# A nanobody against a phage-related protein from Mycobacteriaceae

Our target was a phage-related protein from Mycobacteriaceae, possibly a single domain of it. Its binding site lay near the N-terminus, on a mostly helical surface bordered by a strand and loops. The structures and binding effects you will see were all predicted, and experiments might tell a different story.

The target sequence: MKQIAWAGRALEDLKGFPREIVQRAGYQLFLLQTGELPKGAKPMPRIGSGCLELVVNGNGTWFRLLVAPNVDADTIWVLHCFQKKTNQTAAGDIQLAQQRLRQIP

The starting nanobody: DVQLVESGGGLVQPGGSLRLSCAASGRTFSSYDMGWFRQAPGKEREFIGAITSIGGRTYYAVSEKGRFTISRDNSKNTLYLQMNSLRPEDTAVYYCAAFEMFIAPQPRRFVDYWGQGTLVTVSS

The predicted pose of the binder on its target:
């Protein structure tokens, strides 16, 4: 089972979400750790090869996790967790994820 | 807030079985991933296993495979640990835990609430 690592403030940001969102995000990360792909996960090649956007919704609100599952064989990196304000992931969120990916040792 | 109270501990012979219960009160039990830890004298609290709230998926620490079974009953707000083929090295205080989210392999950092513990002594 792969480990989870957290870039920058990703964990703190996730913990700030509503309880049901944290629970659902945790389950999607658990699936990734077991090698399963969560439903609705989208490739995000703009961030990096193999990067994904995980979709976590609740009560009409939209949350996303940007992850790098293949930085190495044993680690899934959670790069950025945010609430989506529109149907589109903002350029700032993509840029932050790119920055955090580059900072992984 | 969630309050967790373990029960079912006691003295058991080697090779015996025990079923531990963890009764939850307060917030909705069904929204928490739940798990069991134990702490033997002089040792750090050791993860045993967990069961997810979504999907009911179980995960066990490698050391505990095959002897212990975790289940939950959301209608009774209760988590269970069935322990079989008990050995003296299973002697410990057993703790119920509610996770903010369950993340292996270091799930302790994500525990939101702990129970008070129930003592299991395995001795001939």
């Amino acid at each position: 089972m792969k480990q989870i690592a957290w870039a920058g403030r990703a964990l703190e940001d996730l913990k700030g979400f509503p309880r049901e969102i944290v629970q659902r995000a945790g389950y999607q990360l658990f699936l990734l750790q077991t090698g399963e792909l969560p439903k609705g996960a989208k490739p995000m090649p703009r961030i990096g090869s193999g990067c994904l956007e995980l979709v976590v919704n609740g009560n009409g609100t939209w949350f996303r996790l940007l992850v790098a599952p293949n930085v190495d064989a044993d680690t899934i990196w959670v790069l950025h967790c945010f609430q989506k304000k529109t149907n589109q992931t903002a350029a700032g969120d993509i840029q932050l994820a790119q920055q955090r990916l580059r900072q992984i040792p | 807030d969630v309050q967790l109270v373990e029960s079912g501990g006691g003295l058991v012979q080697p090779g015996g079985s025990l079923r531990l219960s963890c009764a939850a009160s307060g917030r909705t039990f069904s929204s928490y991933d739940m798990g069991w830890f134990r702490q033997a004298p002089g040792k750090e609290r050791e993860f045993i296993g967990a069961i997810t709230s979504i999907g009911g998926r179980t995960y066990y620490a490698v050391s505990e495979k095959g002897r212990f079974t975790i289940s939950r009953d959301n209608s009774k707000n209760t988590l269970y640990l069935q322990m079989n083929s008990l050995r003296p090295e299973d002697t410990a205080v057993y703790y119920c835990a509610a996770f903010e989210m369950f993340i292996a392999p270091q799930p302790r950092r994500f525990v939101d609430y702990w129970g008070q513990g129930t003592l299991v002594t395995v001795s001939s």

Residues were numbered sequentially along each chain, without an antibody scheme. At the start, the binder's CDR1 met target R19, CDR2 lay around target Y27, and CDR3 reached across the strand and helices. Each mutant was made from, and compared with, the best design so far, which I will call the incumbent.

1. Computationally, the binder carrying M101D bound far less favorably than the incumbent. This CDR3 methionine had nestled among target W6, L14, V22 and G26, whereas the aspartate mutant could not be placed reliably on the target. A short, charged side chain probably paid heavily for leaving water to enter such nonpolar surroundings. Methionine stayed.

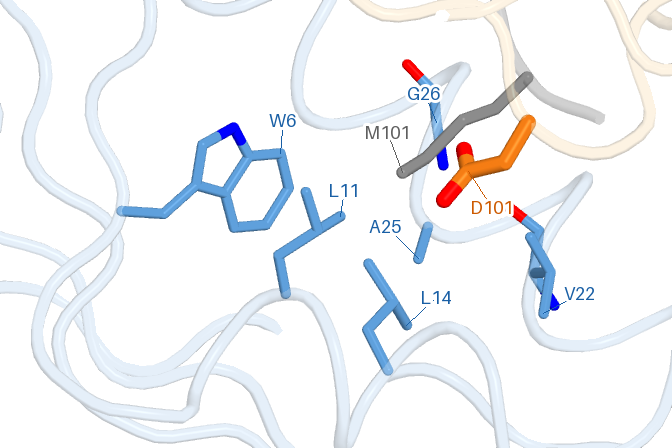
M101D laid onto the earlier pose, with the old side chain gray, the new one orange, and target residues including W6, L14, V22 and G26 blue. These views use one predicted model apiece and draw its polar contacts as dashes; the discussion ignores those that don't recur across predictions.

2. The affinity prediction for A104Y showed no real departure from the incumbent. The CDR3 backbone here kept its hydrogen bond to target Q33, and the tyrosine added contact with target M1, while binder M101 lost touch with target V22. The extra bulk brought no net gain, so alanine remained.

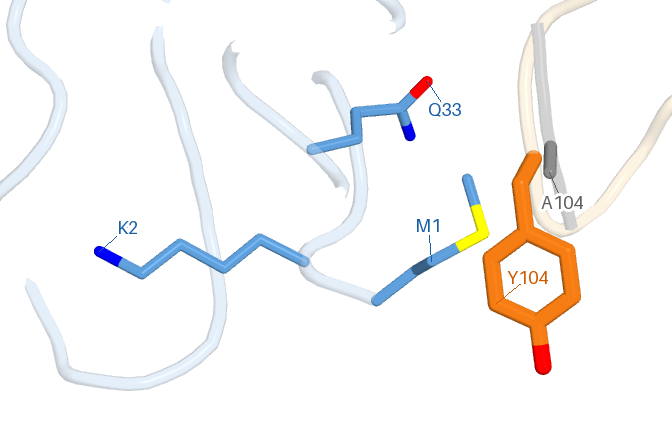
A104Y beside target M1, K2 and Q33.

3. One would expect the F110R mutant to bind more weakly than the incumbent. The CDR3 phenylalanine had rested against target L11, but arginine found no lasting partner, and the pose shifted. Binder D33 gained a salt bridge to target R19 and binder Y59 reached target Y27, while binder Y32, T52 and I54 lost contacts. Those gains apparently could not replace the lost packing, and the edit was dropped.

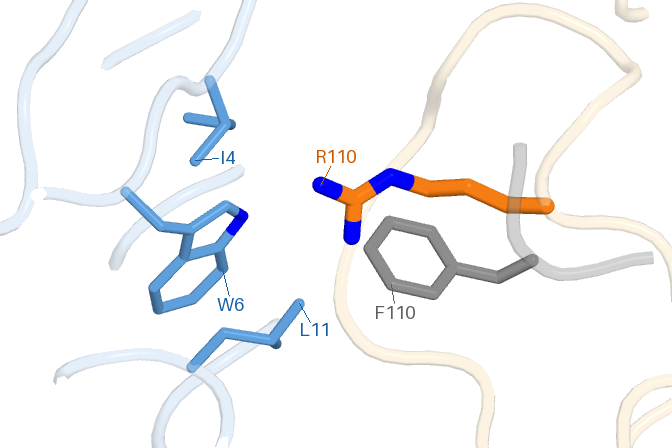
F110R, with the old binder laid onto the new pose, near target I4, W6 and L11.

4. In the I103L mutant, predicted recognition of the target improved over the incumbent. Leucine preserved this CDR3 position's contacts with target I4 and L29 and also reached W6, although binder M101 lost contact with target V22. Moving the side chain's branch farther from the backbone plausibly let the same nonpolar volume fit better. This mutant became the incumbent.

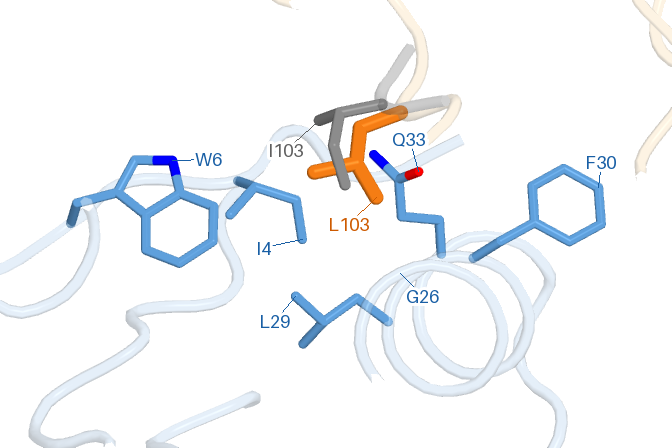
I103L among target I4, W6, L29 and F30.

5. D112L likely made the nanobody a tighter binder, according to the prediction. The CDR3 aspartate had no stable target contact, leucine only grazed target R19, and binder S31 lost a backbone hydrogen bond to target Q23. These contacts did not explain the gain, which may have involved the loop's conformation. D112L was carried forward with I103L.

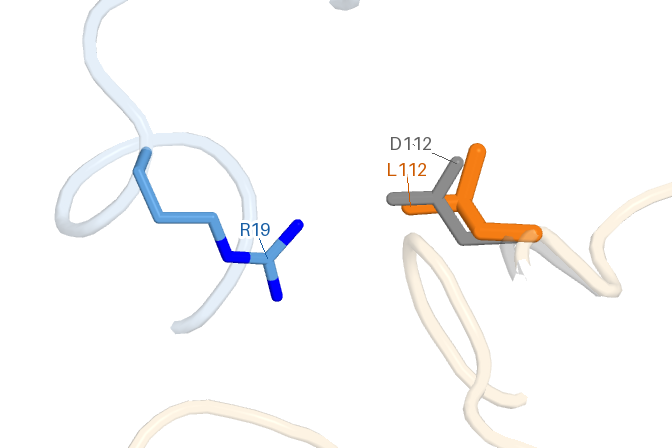
D112L with target R19.

6. F99Q appeared detrimental to computed binding. Both side chains merely brushed target R19. Next door in CDR3, E100 lost its packing against target K15, while binder S31 regained its backbone bond to target Q23. Perhaps the aromatic ring had supported the loop from within. Phenylalanine was retained.

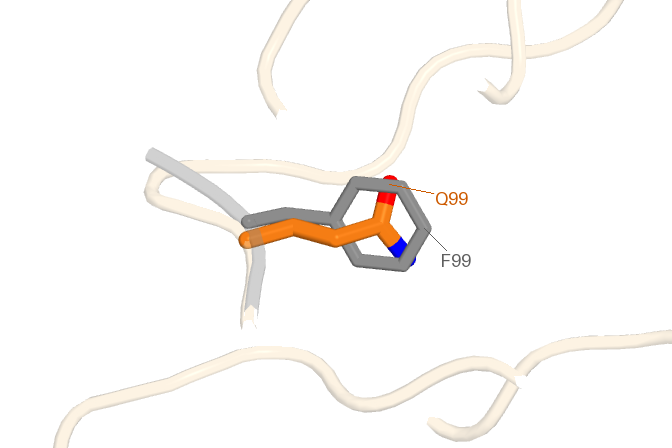
F99Q, with no target residue close enough to be drawn.

7. In the calculations, the binder carrying F110W bound far less favorably than the incumbent. Tryptophan still touched target L11, as phenylalanine had, but the nanobody adopted a different pose. The larger ring may not have fitted the original arrangement, so being aromatic was apparently not enough. The edit was discarded.

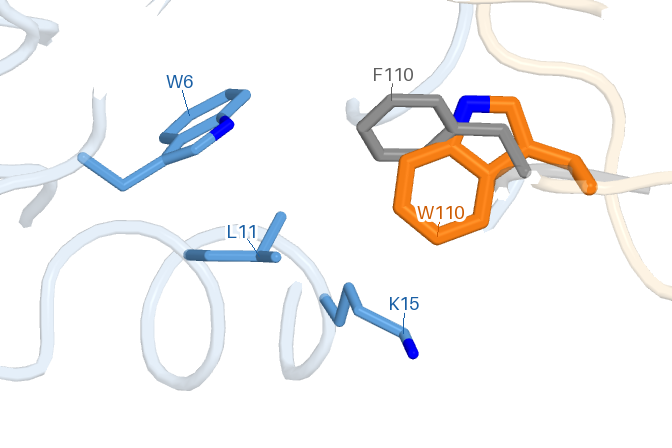
F110W near target W6, L11 and K15.

8. The affinity prediction for L103T was a steep decline from the incumbent. Threonine held on to target I4 but no longer reached W6 or L29. Smaller and more polar, it probably left this hydrophobic patch underfilled and put a hydroxyl in unsuitable surroundings. Leucine stayed.

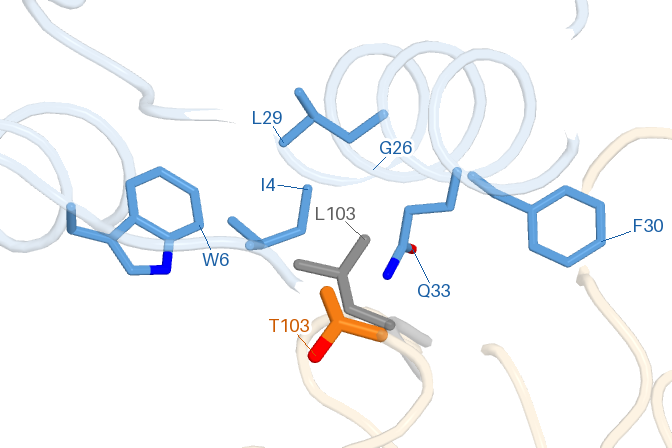
L103T among target I4, W6, L29 and F30.

9. One would expect the Y32F mutant to bind about as tightly as the incumbent. Either CDR1 ring lay against target R19, and binder S31 picked up a backbone hydrogen bond to target Q23. The tyrosine hydroxyl seemed dispensable, but removing it offered no advantage, so the incumbent stood.

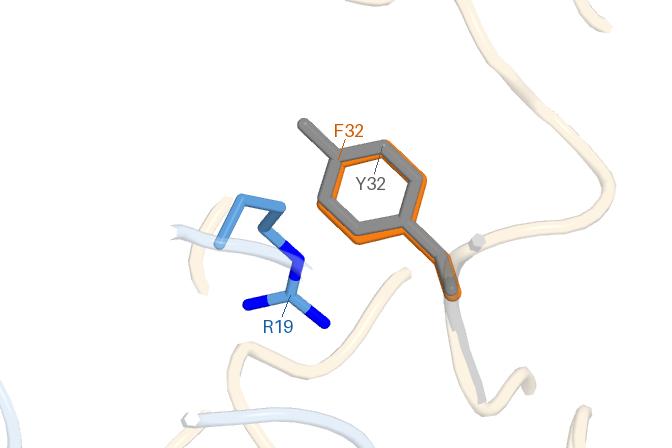
Y32F beside target R19.

10. In the Y32T mutant, modelled recognition was roughly equal to the incumbent's. Threonine gave up the ring's contact with target R19 and only skimmed Q23. Binder S31 and S53 lost hydrogen bonds and binder I54 lost target Q23, while in CDR3, M101 gained target V22 and F110 gained target K15. Gains in one region may have offset losses in another. Tyrosine was kept.

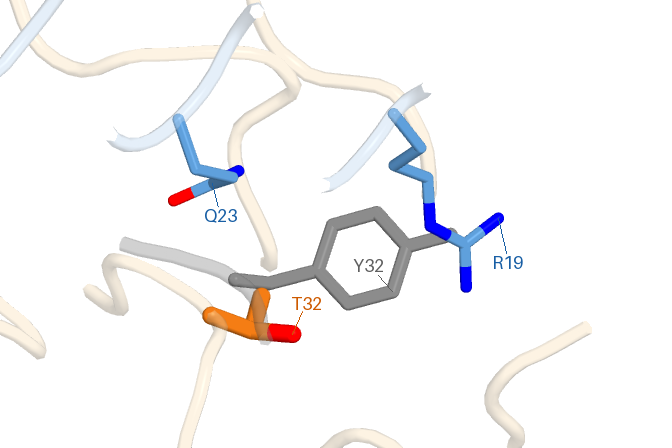
Y32T with target R19 and Q23.

11. A104L likely left the binder neither tighter nor looser in the prediction. Like tyrosine before it, leucine reached target M1 and preserved the backbone bond to Q33; binder M101 also regained target V22. A position working mainly through its backbone could plausibly accept all these side chains. The edit was not adopted.

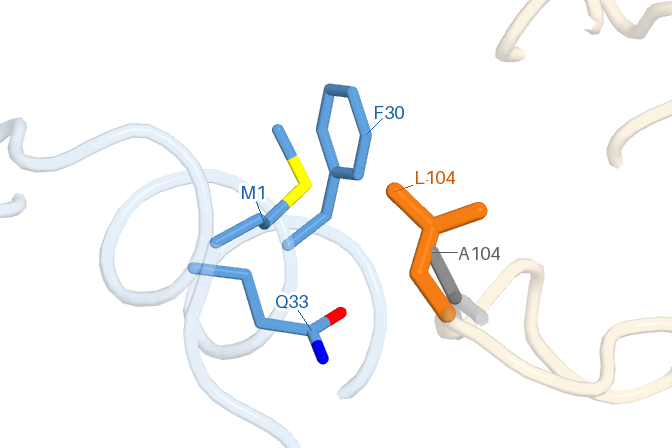
A104L near target M1, F30 and Q33.

12. I54L appeared inconsequential for predicted binding. In CDR2, leucine covered the same helical residues as isoleucine, target Q23, R24 and Y27. Unlike at binder position 103, changing the branch point reached nothing new, and isoleucine remained.

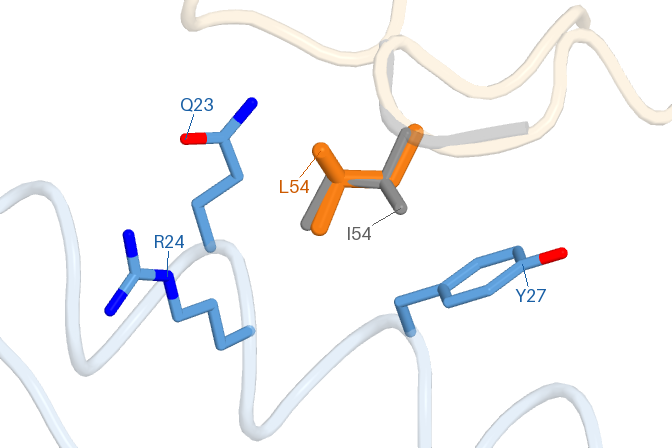
I54L against target Q23, R24 and Y27.

13. Computationally, the binder carrying I54V bound less favorably than the incumbent. Valine kept target Q23 and Y27 but lost R24, while binder S53 gained packing against target Q23. Set beside the leucine result, this suggested that side-chain size mattered more here than branching. The incumbent was unchanged.

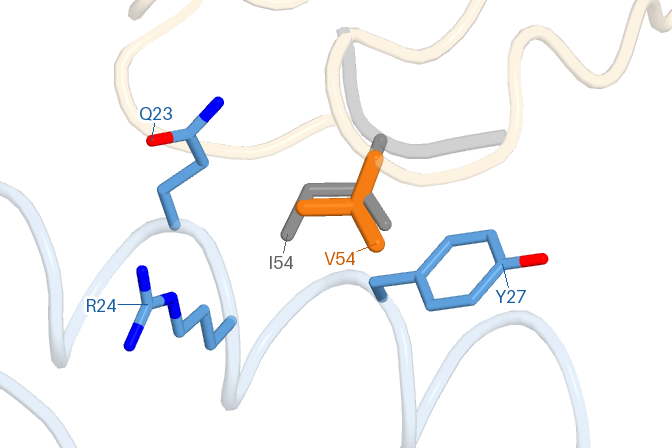
I54V against target Q23, R24 and Y27.

14. Predicted affinity for S31Q was about level with the incumbent's. This CDR1 position hydrogen-bonded to target R19 through its backbone both before and after the edit. The longer side chain added no contact, which probably explained the tie. Serine stayed.

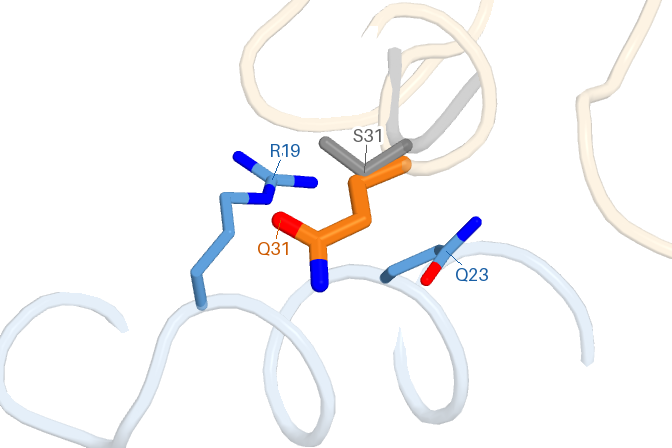
S31Q near target R19 and Q23.

15. One would expect the S31M mutant to hold the target about as tightly as the incumbent did. Methionine lost the backbone hydrogen bond to target R19 and instead lay along R19 and E20. The trade seemed roughly even, and the edit was set aside.

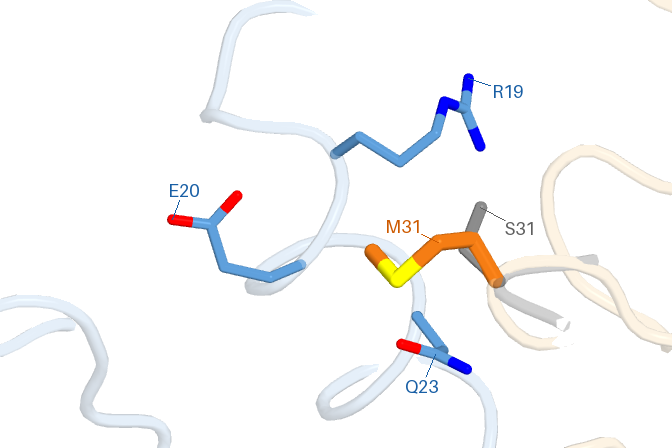
S31M near target R19, E20 and Q23.

16. In the P105D mutant, predicted recognition improved over the incumbent. The CDR3 proline had simply leaned on target Q3. Aspartate kept that contact, touched target M1, and hydrogen-bonded to target Q33 and the backbone of I4. Elsewhere, binder S31 gained bonds to target R19 and Q23, and binder I54 lost target Q23. Binder E100 reached target V22 but gave up packing on K15 and its backbone bond to R19. The carboxylate probably helped by accepting hydrogen bonds at the strand's edge, although the other shifts may have contributed. The edit was kept.

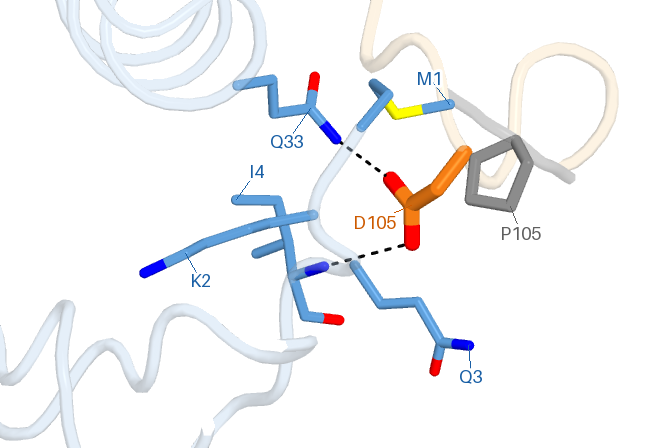
P105D with target M1, Q3, I4 and Q33.

The best design overall was I103L+D112L+P105D. It was predicted to bind far better than the start, with a confidently modelled interface.

Its sequence: DVQLVESGGGLVQPGGSLRLSCAASGRTFSSYDMGWFRQAPGKEREFIGAITSIGGRTYYAVSEKGRFTISRDNSKNTLYLQMNSLRPEDTAVYYCAAFEMFLADQPRRFVLYWGQGTLVTVSS

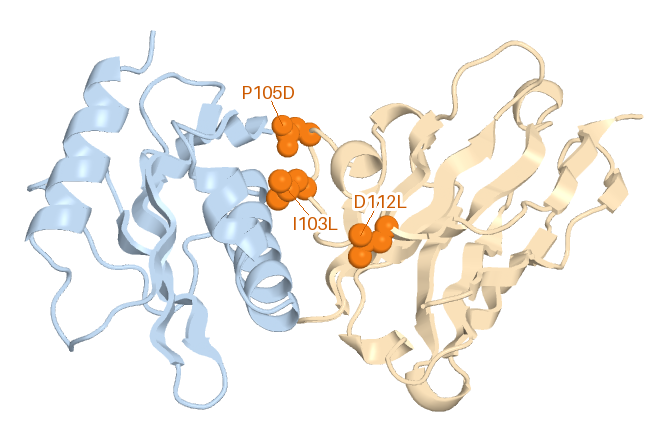
The final complex, with the target pale blue, the binder pale orange, and side chains that differ from the start as orange spheres.

So what did this target want? The predictions favored a hydrophobic CDR3 core: methionine at 101 against target W6, L14, V22 and G26, leucine at 103 against target I4 and L29, and phenylalanine at 110 against target L11. Beside that core, they favored aspartate at binder 105, bonding to target I4 and Q33, and in CDR2, isoleucine or leucine at 54, large enough to reach target R24. Binder F99 and L112 were also preferred, despite little direct contact. Salt bridges from binder R57 to target E36 and from binder E100 to target K15 were present at the start and the end, but were never tested by an edit.

Binder positions 31, 32 and 104 tolerated the replacements tried without benefiting. The predictions argued against aspartate at 101, a small polar residue at 103, a shorter side chain at 54, glutamine at 99, and either arginine or the bulkier tryptophan at 110.